# A nanobody against a CENP-V/GFA domain-containing protein

The target was a CENP-V/GFA domain-containing protein from Actinomycetes.

Target sequence: MSTSGTELRSGGCLCGKIKFTVVGEPDYPHTCSCPHCQKLSGGPMMSWVSFPLVGLVWTGASGTPSWYYTFEGETKRGFCPSCGSQLCALDDGGDTIAITLSALDEATDLIPVNQSFRGDAVTWLPQVSDTRHSVVG

Starting nanobody, numbered sequentially: EVKLVESGGGLVQPGGSLRLSCAASGSISRFMEMGWYRQTPGKQRDLVADITYRGTTYYGDSVKGRFTISRDNTKNTVYLQMNSLKPEDTAVYYCYGLSYAQVAYWGQGTQVTVSS

Co-folded model of the target and the binder:
Amino acid sequence: MSTSGTELRSGGCLCGKIKFTVVGEPDYPHTCSCPHCQKLSGGPMMSWVSFPLVGLVWTGASGTPSWYYTFEGETKRGFCPSCGSQLCALDDGGDTIAITLSALDEATDLIPVNQSFRGDAVTWLPQVSDTRHSVVG
Amino acid sequence: EVKLVESGGGLVQPGGSLRLSCAASGSISRFMEMGWYRQTPGKQRDLVADITYRGTTYYGDSVKGRFTISRDNTKNTVYLQMNSLKPEDTAVYYCYGLSYAQVAYWGQGTQVTVSS
Repeated sequence: MSTSGTELRSGGCLCGKIKFTVVGEPDYPHTCSCPHCQKLSGGPMMSWVSFPLVGLVWTGASGTPSWYYTFEGETKRGFCPSCGSQLCALDDGGDTIAITLSALDEATDLIPVNQSFRGDAVTWLPQVSDTRHSVVG
Repeated sequence: EVKLVESGGGLVQPGGSLRLSCAASGSISRFMEMGWYRQTPGKQRDLVADITYRGTTYYGDSVKGRFTISRDNTKNTVYLQMNSLKPEDTAVYYCYGLSYAQVAYWGQGTQVTVSS
């Protein structure tokens, strides 16, 4: 099967209560070392890739994730309230959702092309190289 | 809906200067990062510069010391002051904004041409 933007991908949280499928062109796989990503994950970074929101379907028994607004009425992060898994982020009124790479069942082809907030990154971990190539069509 | 609109591109002689602007409109009032990438035909898109909401800057090696990025958070606008321009700076310059939801938004690009 092709790994193009017509491919269906699946994912979910650690405990399995929140699950999803997504179809569409993946955009901008990257890592982020900002303070929000560090504090919410408990790690040195989070990793992300975006998909069209219209291609996302929540398929798990617990329905949709719980949401935490990092900015009320603007930007929210989706997580599983049972196991704490950080799954996604969404701008209110937006047509694109960011999915954590770790939430996808298969993401080995989605190689991060940049590290956002390099200046906030820990000093004990090599940084992700900027390899962005013609990602704007 | 979110739109990024670039302005300020054009033709300039070597050694000259240009100032690019990019205004964001729509439902997102703050971007965690805004910045500029550039691309020449047949080449990789390169980071030119980016700037965080709090003002921390990062520059690509080829423009360090010549270009200055800034932003006005009240206007949701990022600027790129390009000094000491060289023919190798010729490219389409794309505005970029990364929302706090980790979604990248891109402008349509503006052409910068450095030629005598």

All structures and binding effects here were predicted by computation, and none was measured.

## The CDR1 and CDR3 loops

Step 1 combined p.Ile28Lys in CDR1 with p.Gln102Leu in CDR3, and predicted affinity was higher. Lys28 traded packing against the target's Asp91 for a hydrogen bond to its Asp92 backbone. Leu102 gave up glutamine's bond to target His30 but stayed against Cys32 and Trp48, plausibly better company for a hydrophobic side chain. The pose also shifted, so neither mutation could claim the credit. Both were kept.

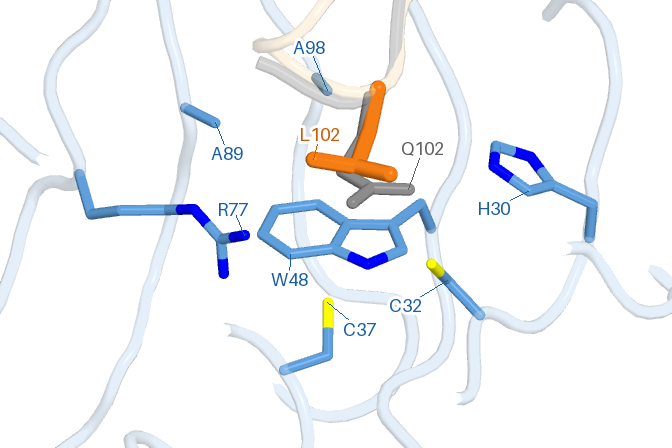
The p.Gln102Leu site near His30, Cys32 and Trp48, with the old side chain gray, the new orange and target residues blue. Throughout, dashed lines are the polar contacts of just the one model drawn; only those that persist from model to model count as bonds in the text.

Step 2 added p.Glu33Val and p.Ala101Val to the best design so far, and predicted affinity was much lower. Glu33 had hydrogen-bonded to the target's Ser116 and Phe117 backbone, which a valine side chain cannot do. Ala101 had nestled against target Ala89, Leu90 and Asp91, perhaps with no room for branching. The variant could not be placed reliably, and we dropped it.

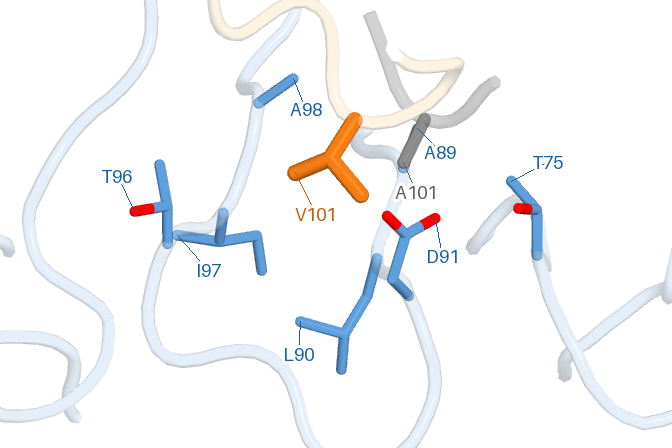
The p.Ala101Val site beside target Ala89, Leu90 and Asp91.

With p.Tyr96Phe and p.Leu98Arg in step 3, predicted affinity was far lower. Tyr96 had only grazed the target, and phenylalanine made no lasting contact. Arg98 replaced leucine's packing on target Tyr28 and His30 with a hydrogen bond to Tyr28, and the pose moved. A long, charged side chain may have suited those rings poorly. Neither mutation stayed.

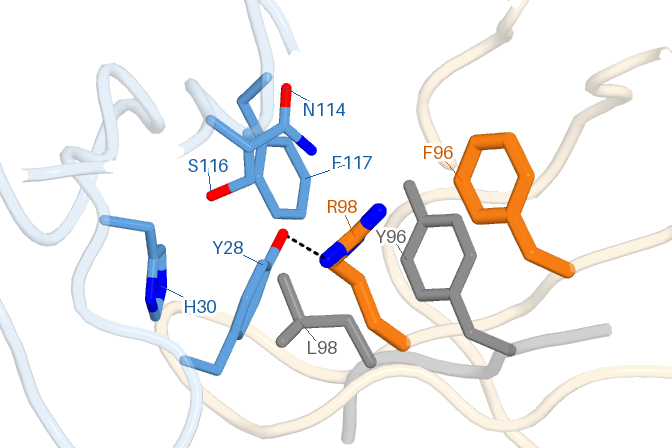
The p.Leu98Arg and p.Tyr96Phe sites near target Tyr28, His30 and Asn114.

Step 4 tried p.Tyr100His with p.Ala101Arg and also gave much lower predicted affinity. Tyr100 had rested on the target's Phe71 and Thr75, but the variant had no dependable pose to compare. Crowding by arginine in alanine's small space was one possible cause. We discarded the pair.

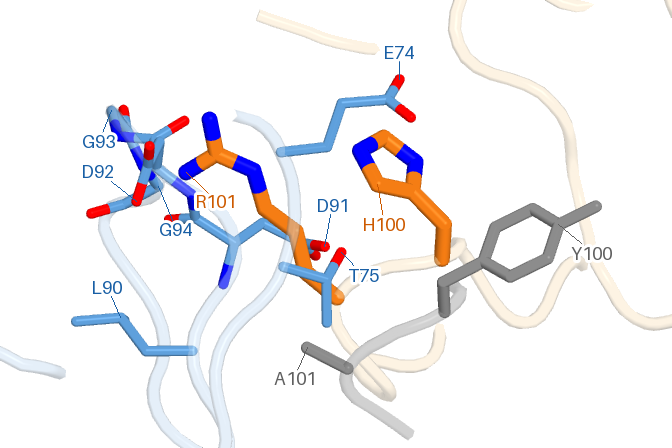
The p.Ala101Arg and p.Tyr100His variant laid onto the earlier pose, near target Thr75, Leu90 and Asp91.

## Around the target's Trp48

Step 5 paired p.Tyr58Glu in CDR2 with p.Leu102Phe, and predicted affinity was sharply lower. Glu58 turned packing on target Arg118 into a salt bridge, while Phe102 added target His30 and Ala98 to leucine's partners. However, the pose shifted, and the hydrogen bond from binder Tyr37 to target Tyr28 disappeared. The larger ring may have displaced the nanobody. Both mutations were set aside.

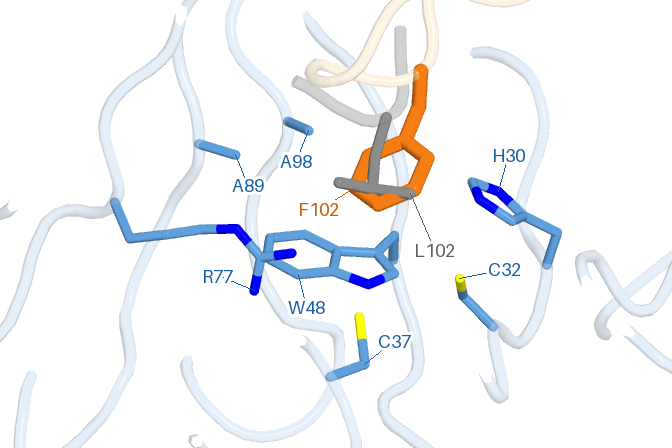
The p.Leu102Phe site among target His30, Cys32, Trp48 and Ala98.

For p.Leu102Tyr with p.Ala104Gly, in step 6, predicted affinity was lower. Tyr102 reached further into the target's cysteine cluster and hydrogen-bonded to its Arg77. Gly104 lost most of alanine's contact with target Tyr28, and binder Leu98 left that ring too. Extra bulk or a more flexible loop could have outweighed the new contacts, and the step 1 design remained our base.

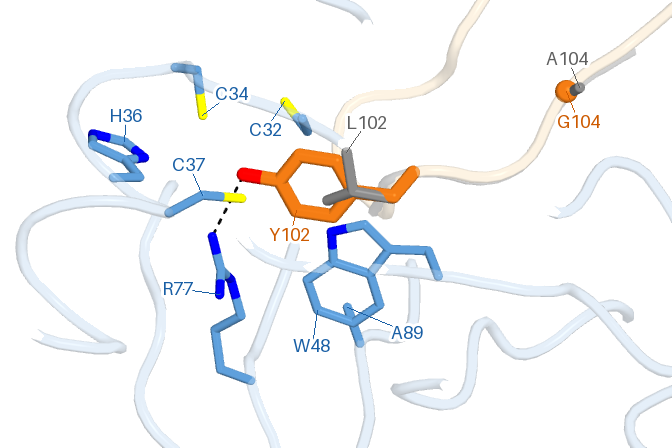
The p.Leu102Tyr and p.Ala104Gly variant near target Cys32, Cys37, Trp48 and Arg77.

## The target strand from Thr96 to Ala98

Step 7 brought p.Met32Pro and p.Val103Ile, and predicted affinity came out higher. Proline preserved methionine's contact with target Phe117. Isoleucine kept valine's hold on target Thr96 and Ala98 and also reached Ile97, suggesting that one extra carbon filled the space better, although the mutations were not separated. Despite losing the salt bridge from binder Arg30 to target Glu74, this became the best design so far.

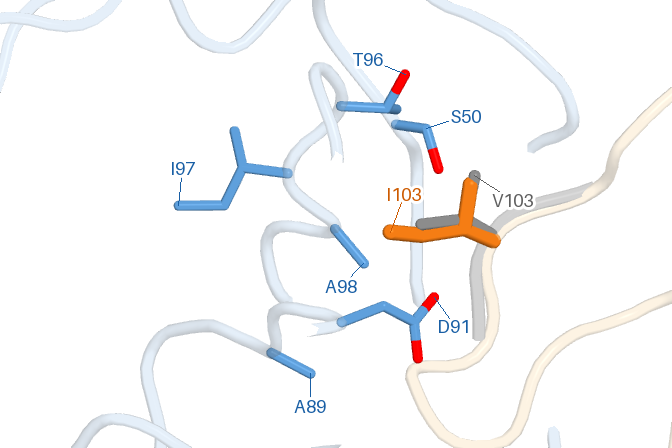
The p.Val103Ile site against target Thr96, Ile97 and Ala98.

In step 8, p.Thr52Ala and p.Ile103His left predicted affinity much lower. Ala52 lost threonine's contact with target Phe117. His103 hydrogen-bonded to target Ser50 and Thr96 but left Ile97 and Ala98, so polar bonds may have been a poor exchange for hydrophobic packing. We kept neither.

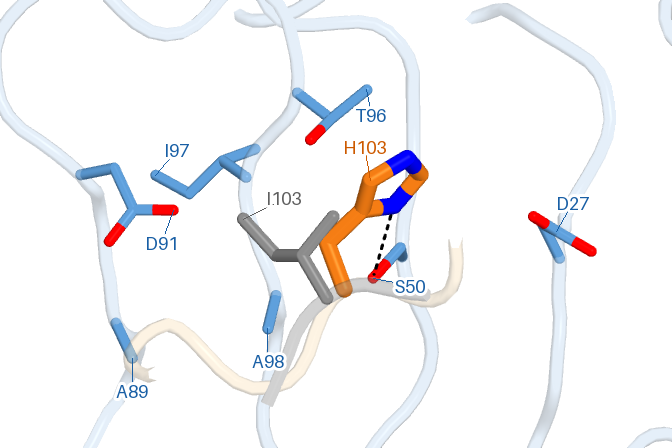
The p.Ile103His site near target Ser50, Thr96 and Ala98.

## Aromatic contacts and the CDR2 edge

Step 9 made p.Tyr96Gln and p.Tyr100Phe, with predicted affinity about the same. Gln96 lay against target Tyr28 as tyrosine had, and Phe100 still covered target Phe71 and Thr75. Tyr100's hydroxyl therefore seemed dispensable. The step 7 design stayed in place.

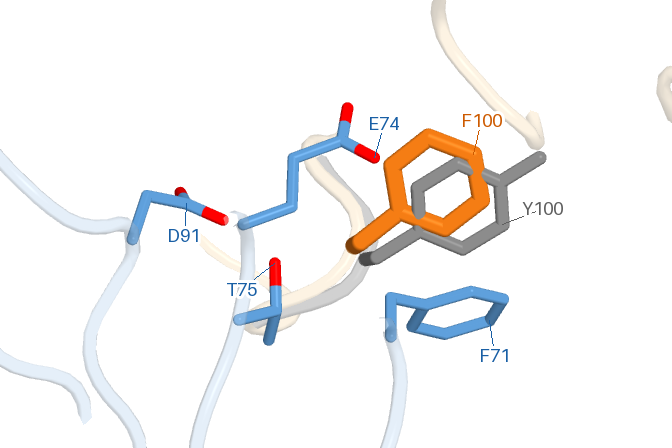
The p.Tyr100Phe site beside target Phe71 and Thr75.

Predicted affinity was similarly unchanged by p.Thr56Ile with p.Tyr96Gln in step 10. Thr56 had only brushed target Gly119, so little was at stake when isoleucine lost touch. Gln96 again met target Tyr28. The pair was not adopted.

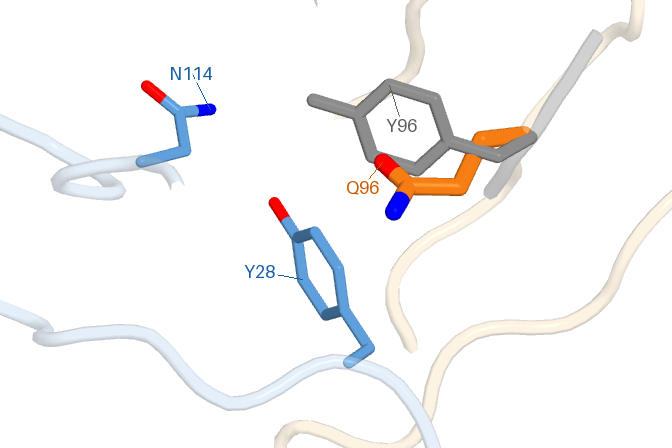
The p.Tyr96Gln site near target Tyr28 and Asn114.

Step 11 joined p.Thr56Ile to p.Tyr100Phe, and predicted affinity hardly moved. Ile56 again lacked a stable partner, and Phe100 retained tyrosine's packing. These overlapping pairs suggested that each of their mutations was roughly neutral, and our base did not change.

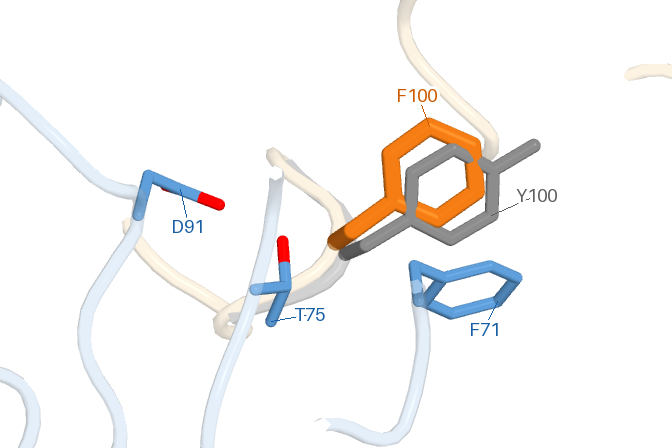
The p.Tyr100Phe site with target Phe71, Thr75 and Asp91.

Step 12 introduced p.Glu33Phe and p.Ala101Asn, for a far lower predicted affinity. No trustworthy pose emerged, and the variant was dropped. Phenylalanine could not supply Glu33's bond to target Ser116, and asparagine enlarged position 101. Every replacement at either position had now left the pose uncertain, though always alongside another mutation.

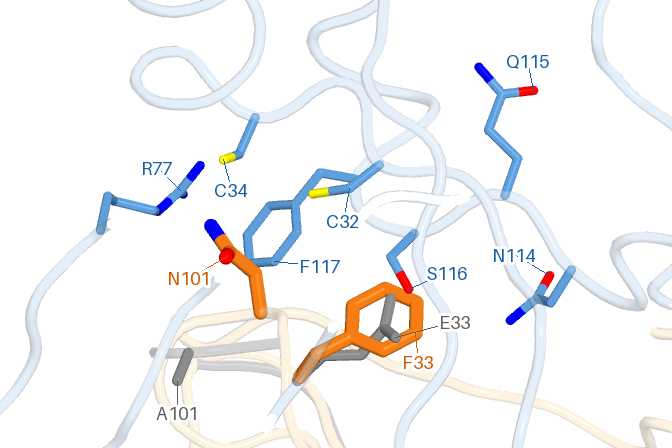
The p.Ala101Asn and p.Glu33Phe variant laid onto the earlier pose, near target Asn114, Ser116 and Phe117.

After p.Pro32Thr and p.Thr56Phe in step 13, predicted affinity was essentially level. Thr32 touched target Phe117 just as proline had, suggesting that proline was not essential. Phe56 turned a glancing contact into packing on target Arg118 and Gly119, while binder Leu98 lost target His30. Neither mutation was retained.

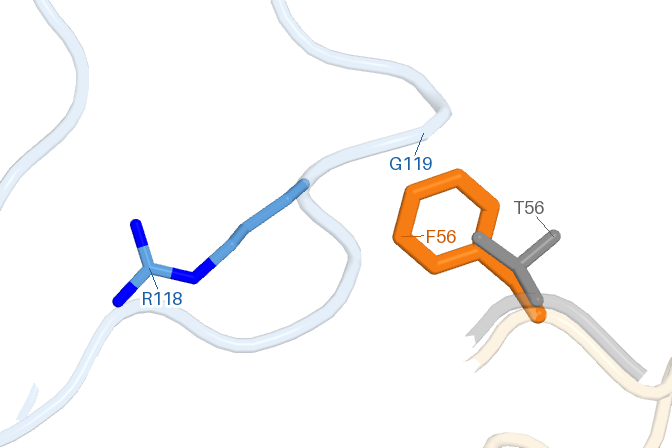
The p.Thr56Phe site beside target Arg118 and Gly119.

Step 14 tested p.Tyr100Gly with p.Tyr105Ser, and predicted affinity was lower. Glycine scarcely reached target Phe71 and Thr75, and serine lost Tyr105's faint contact with target Asp91. Since phenylalanine had been tolerated at 100, the missing ring was a likely cause. We stayed with the step 7 design.

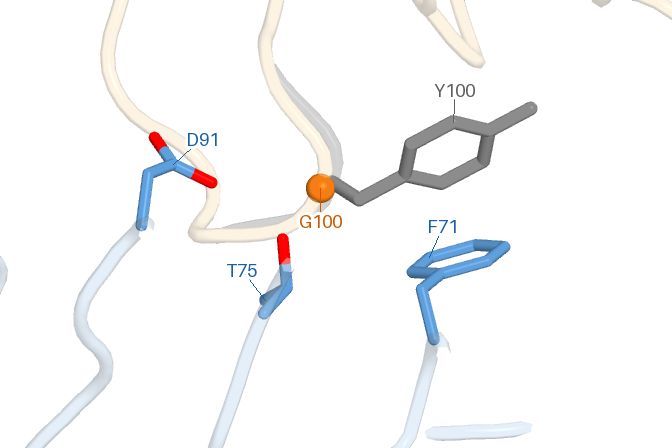
The p.Tyr100Gly site facing target Phe71, Thr75 and Asp91.

## CDR2 and the target's Phe117 to Asp120

Step 15 combined p.Thr52Asp with p.Tyr96Gln and gave higher predicted affinity. Gln96 kept tyrosine's contact with target Tyr28, while Asp52 only skimmed target Phe117, where threonine had packed, and Gly119. Elsewhere, binder Tyr37 hydrogen-bonded to target Asn114, and the binder's Leu102 backbone to target His30. Glutamine's earlier neutrality pointed toward Asp52 or the combination, but aspartate's own contacts did not explain the gain. This became the best design so far.

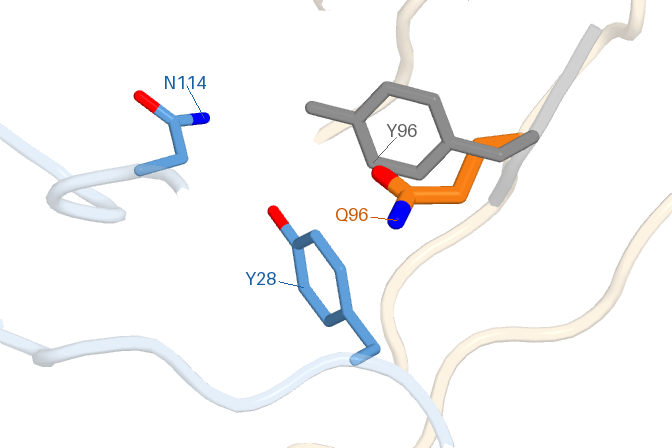
The p.Tyr96Gln site with target Tyr28 and Asn114.

With p.Arg54Tyr and p.Tyr58Asp in step 16, predicted affinity was lower. Tyr54 forfeited arginine's salt bridge to target Asp120 and found no replacement. Asp58 kept the packing on target Arg118 and added a salt bridge, but, as in step 5, that pairing accompanied a net loss. Both mutations were dropped.

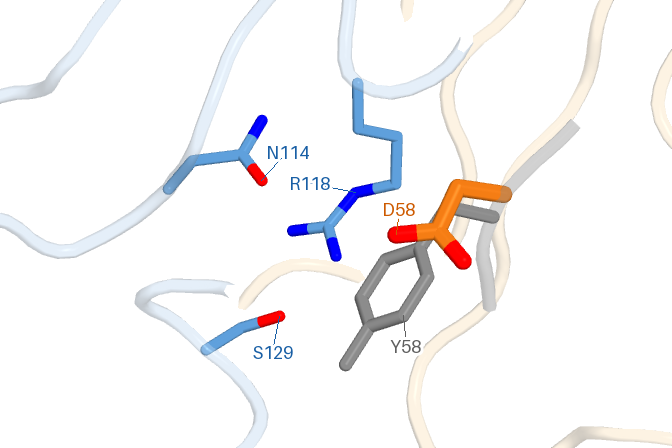
The p.Tyr58Asp site near target Arg118.

## The whole interface

The best design overall came from step 15 and carried p.Ile28Lys, p.Met32Pro, p.Thr52Asp, p.Tyr96Gln, p.Gln102Leu and p.Val103Ile. Its predicted affinity was much higher than the starting nanobody's, and its interface was modelled with confidence.

Final sequence: EVKLVESGGGLVQPGGSLRLSCAASGSKSRFPEMGWYRQTPGKQRDLVADIDYRGTTYYGDSVKGRFTISRDNTKNTVYLQMNSLKPEDTAVYYCQGLSYALIAYWGQGTQVTVSS

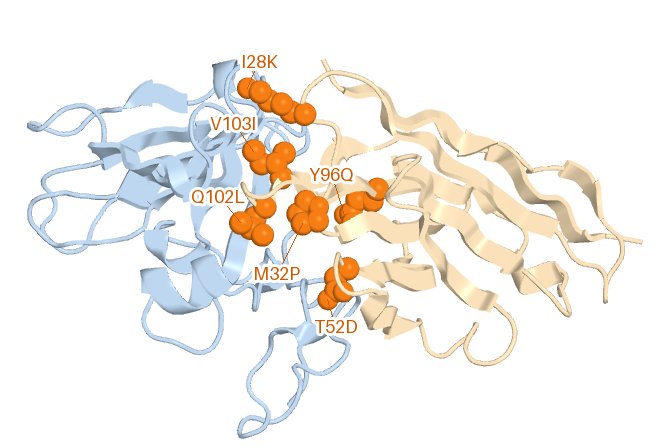
The final complex, with the target pale blue, the binder pale orange and side chains that differ from the start as orange spheres.

What did this target want? With the caution that mutations always came in pairs, the predictions favored a closely fitted, largely hydrophobic CDR3. That meant Leu98 against target Tyr28 and His30, a tyrosine or phenylalanine at 100 over target Phe71 and Thr75, and a small alanine at 101. Leu102 suited the target's Cys32 and Trp48, Ile103 its strand from Thr96 to Ala98, and Ala104 its Tyr28.

Around that core, the predictions favored keeping polar links from binder to target: Glu33 to Ser116, Arg54 to Asp120, and framework Tyr37 to Tyr28 and Asn114. They also favored Tyr58 against target Arg118, and Asp52 together with Gln96. Binder positions 32 and 56 appeared tolerant.

The predictions argued against enlarging Ala101, making position 33 hydrophobic, or placing arginine at 98, glycine at 100, a ring at 102, histidine at 103 or an acid at 58. An added hydrogen bond or salt bridge often came with lower predicted affinity when existing contacts were lost along the way.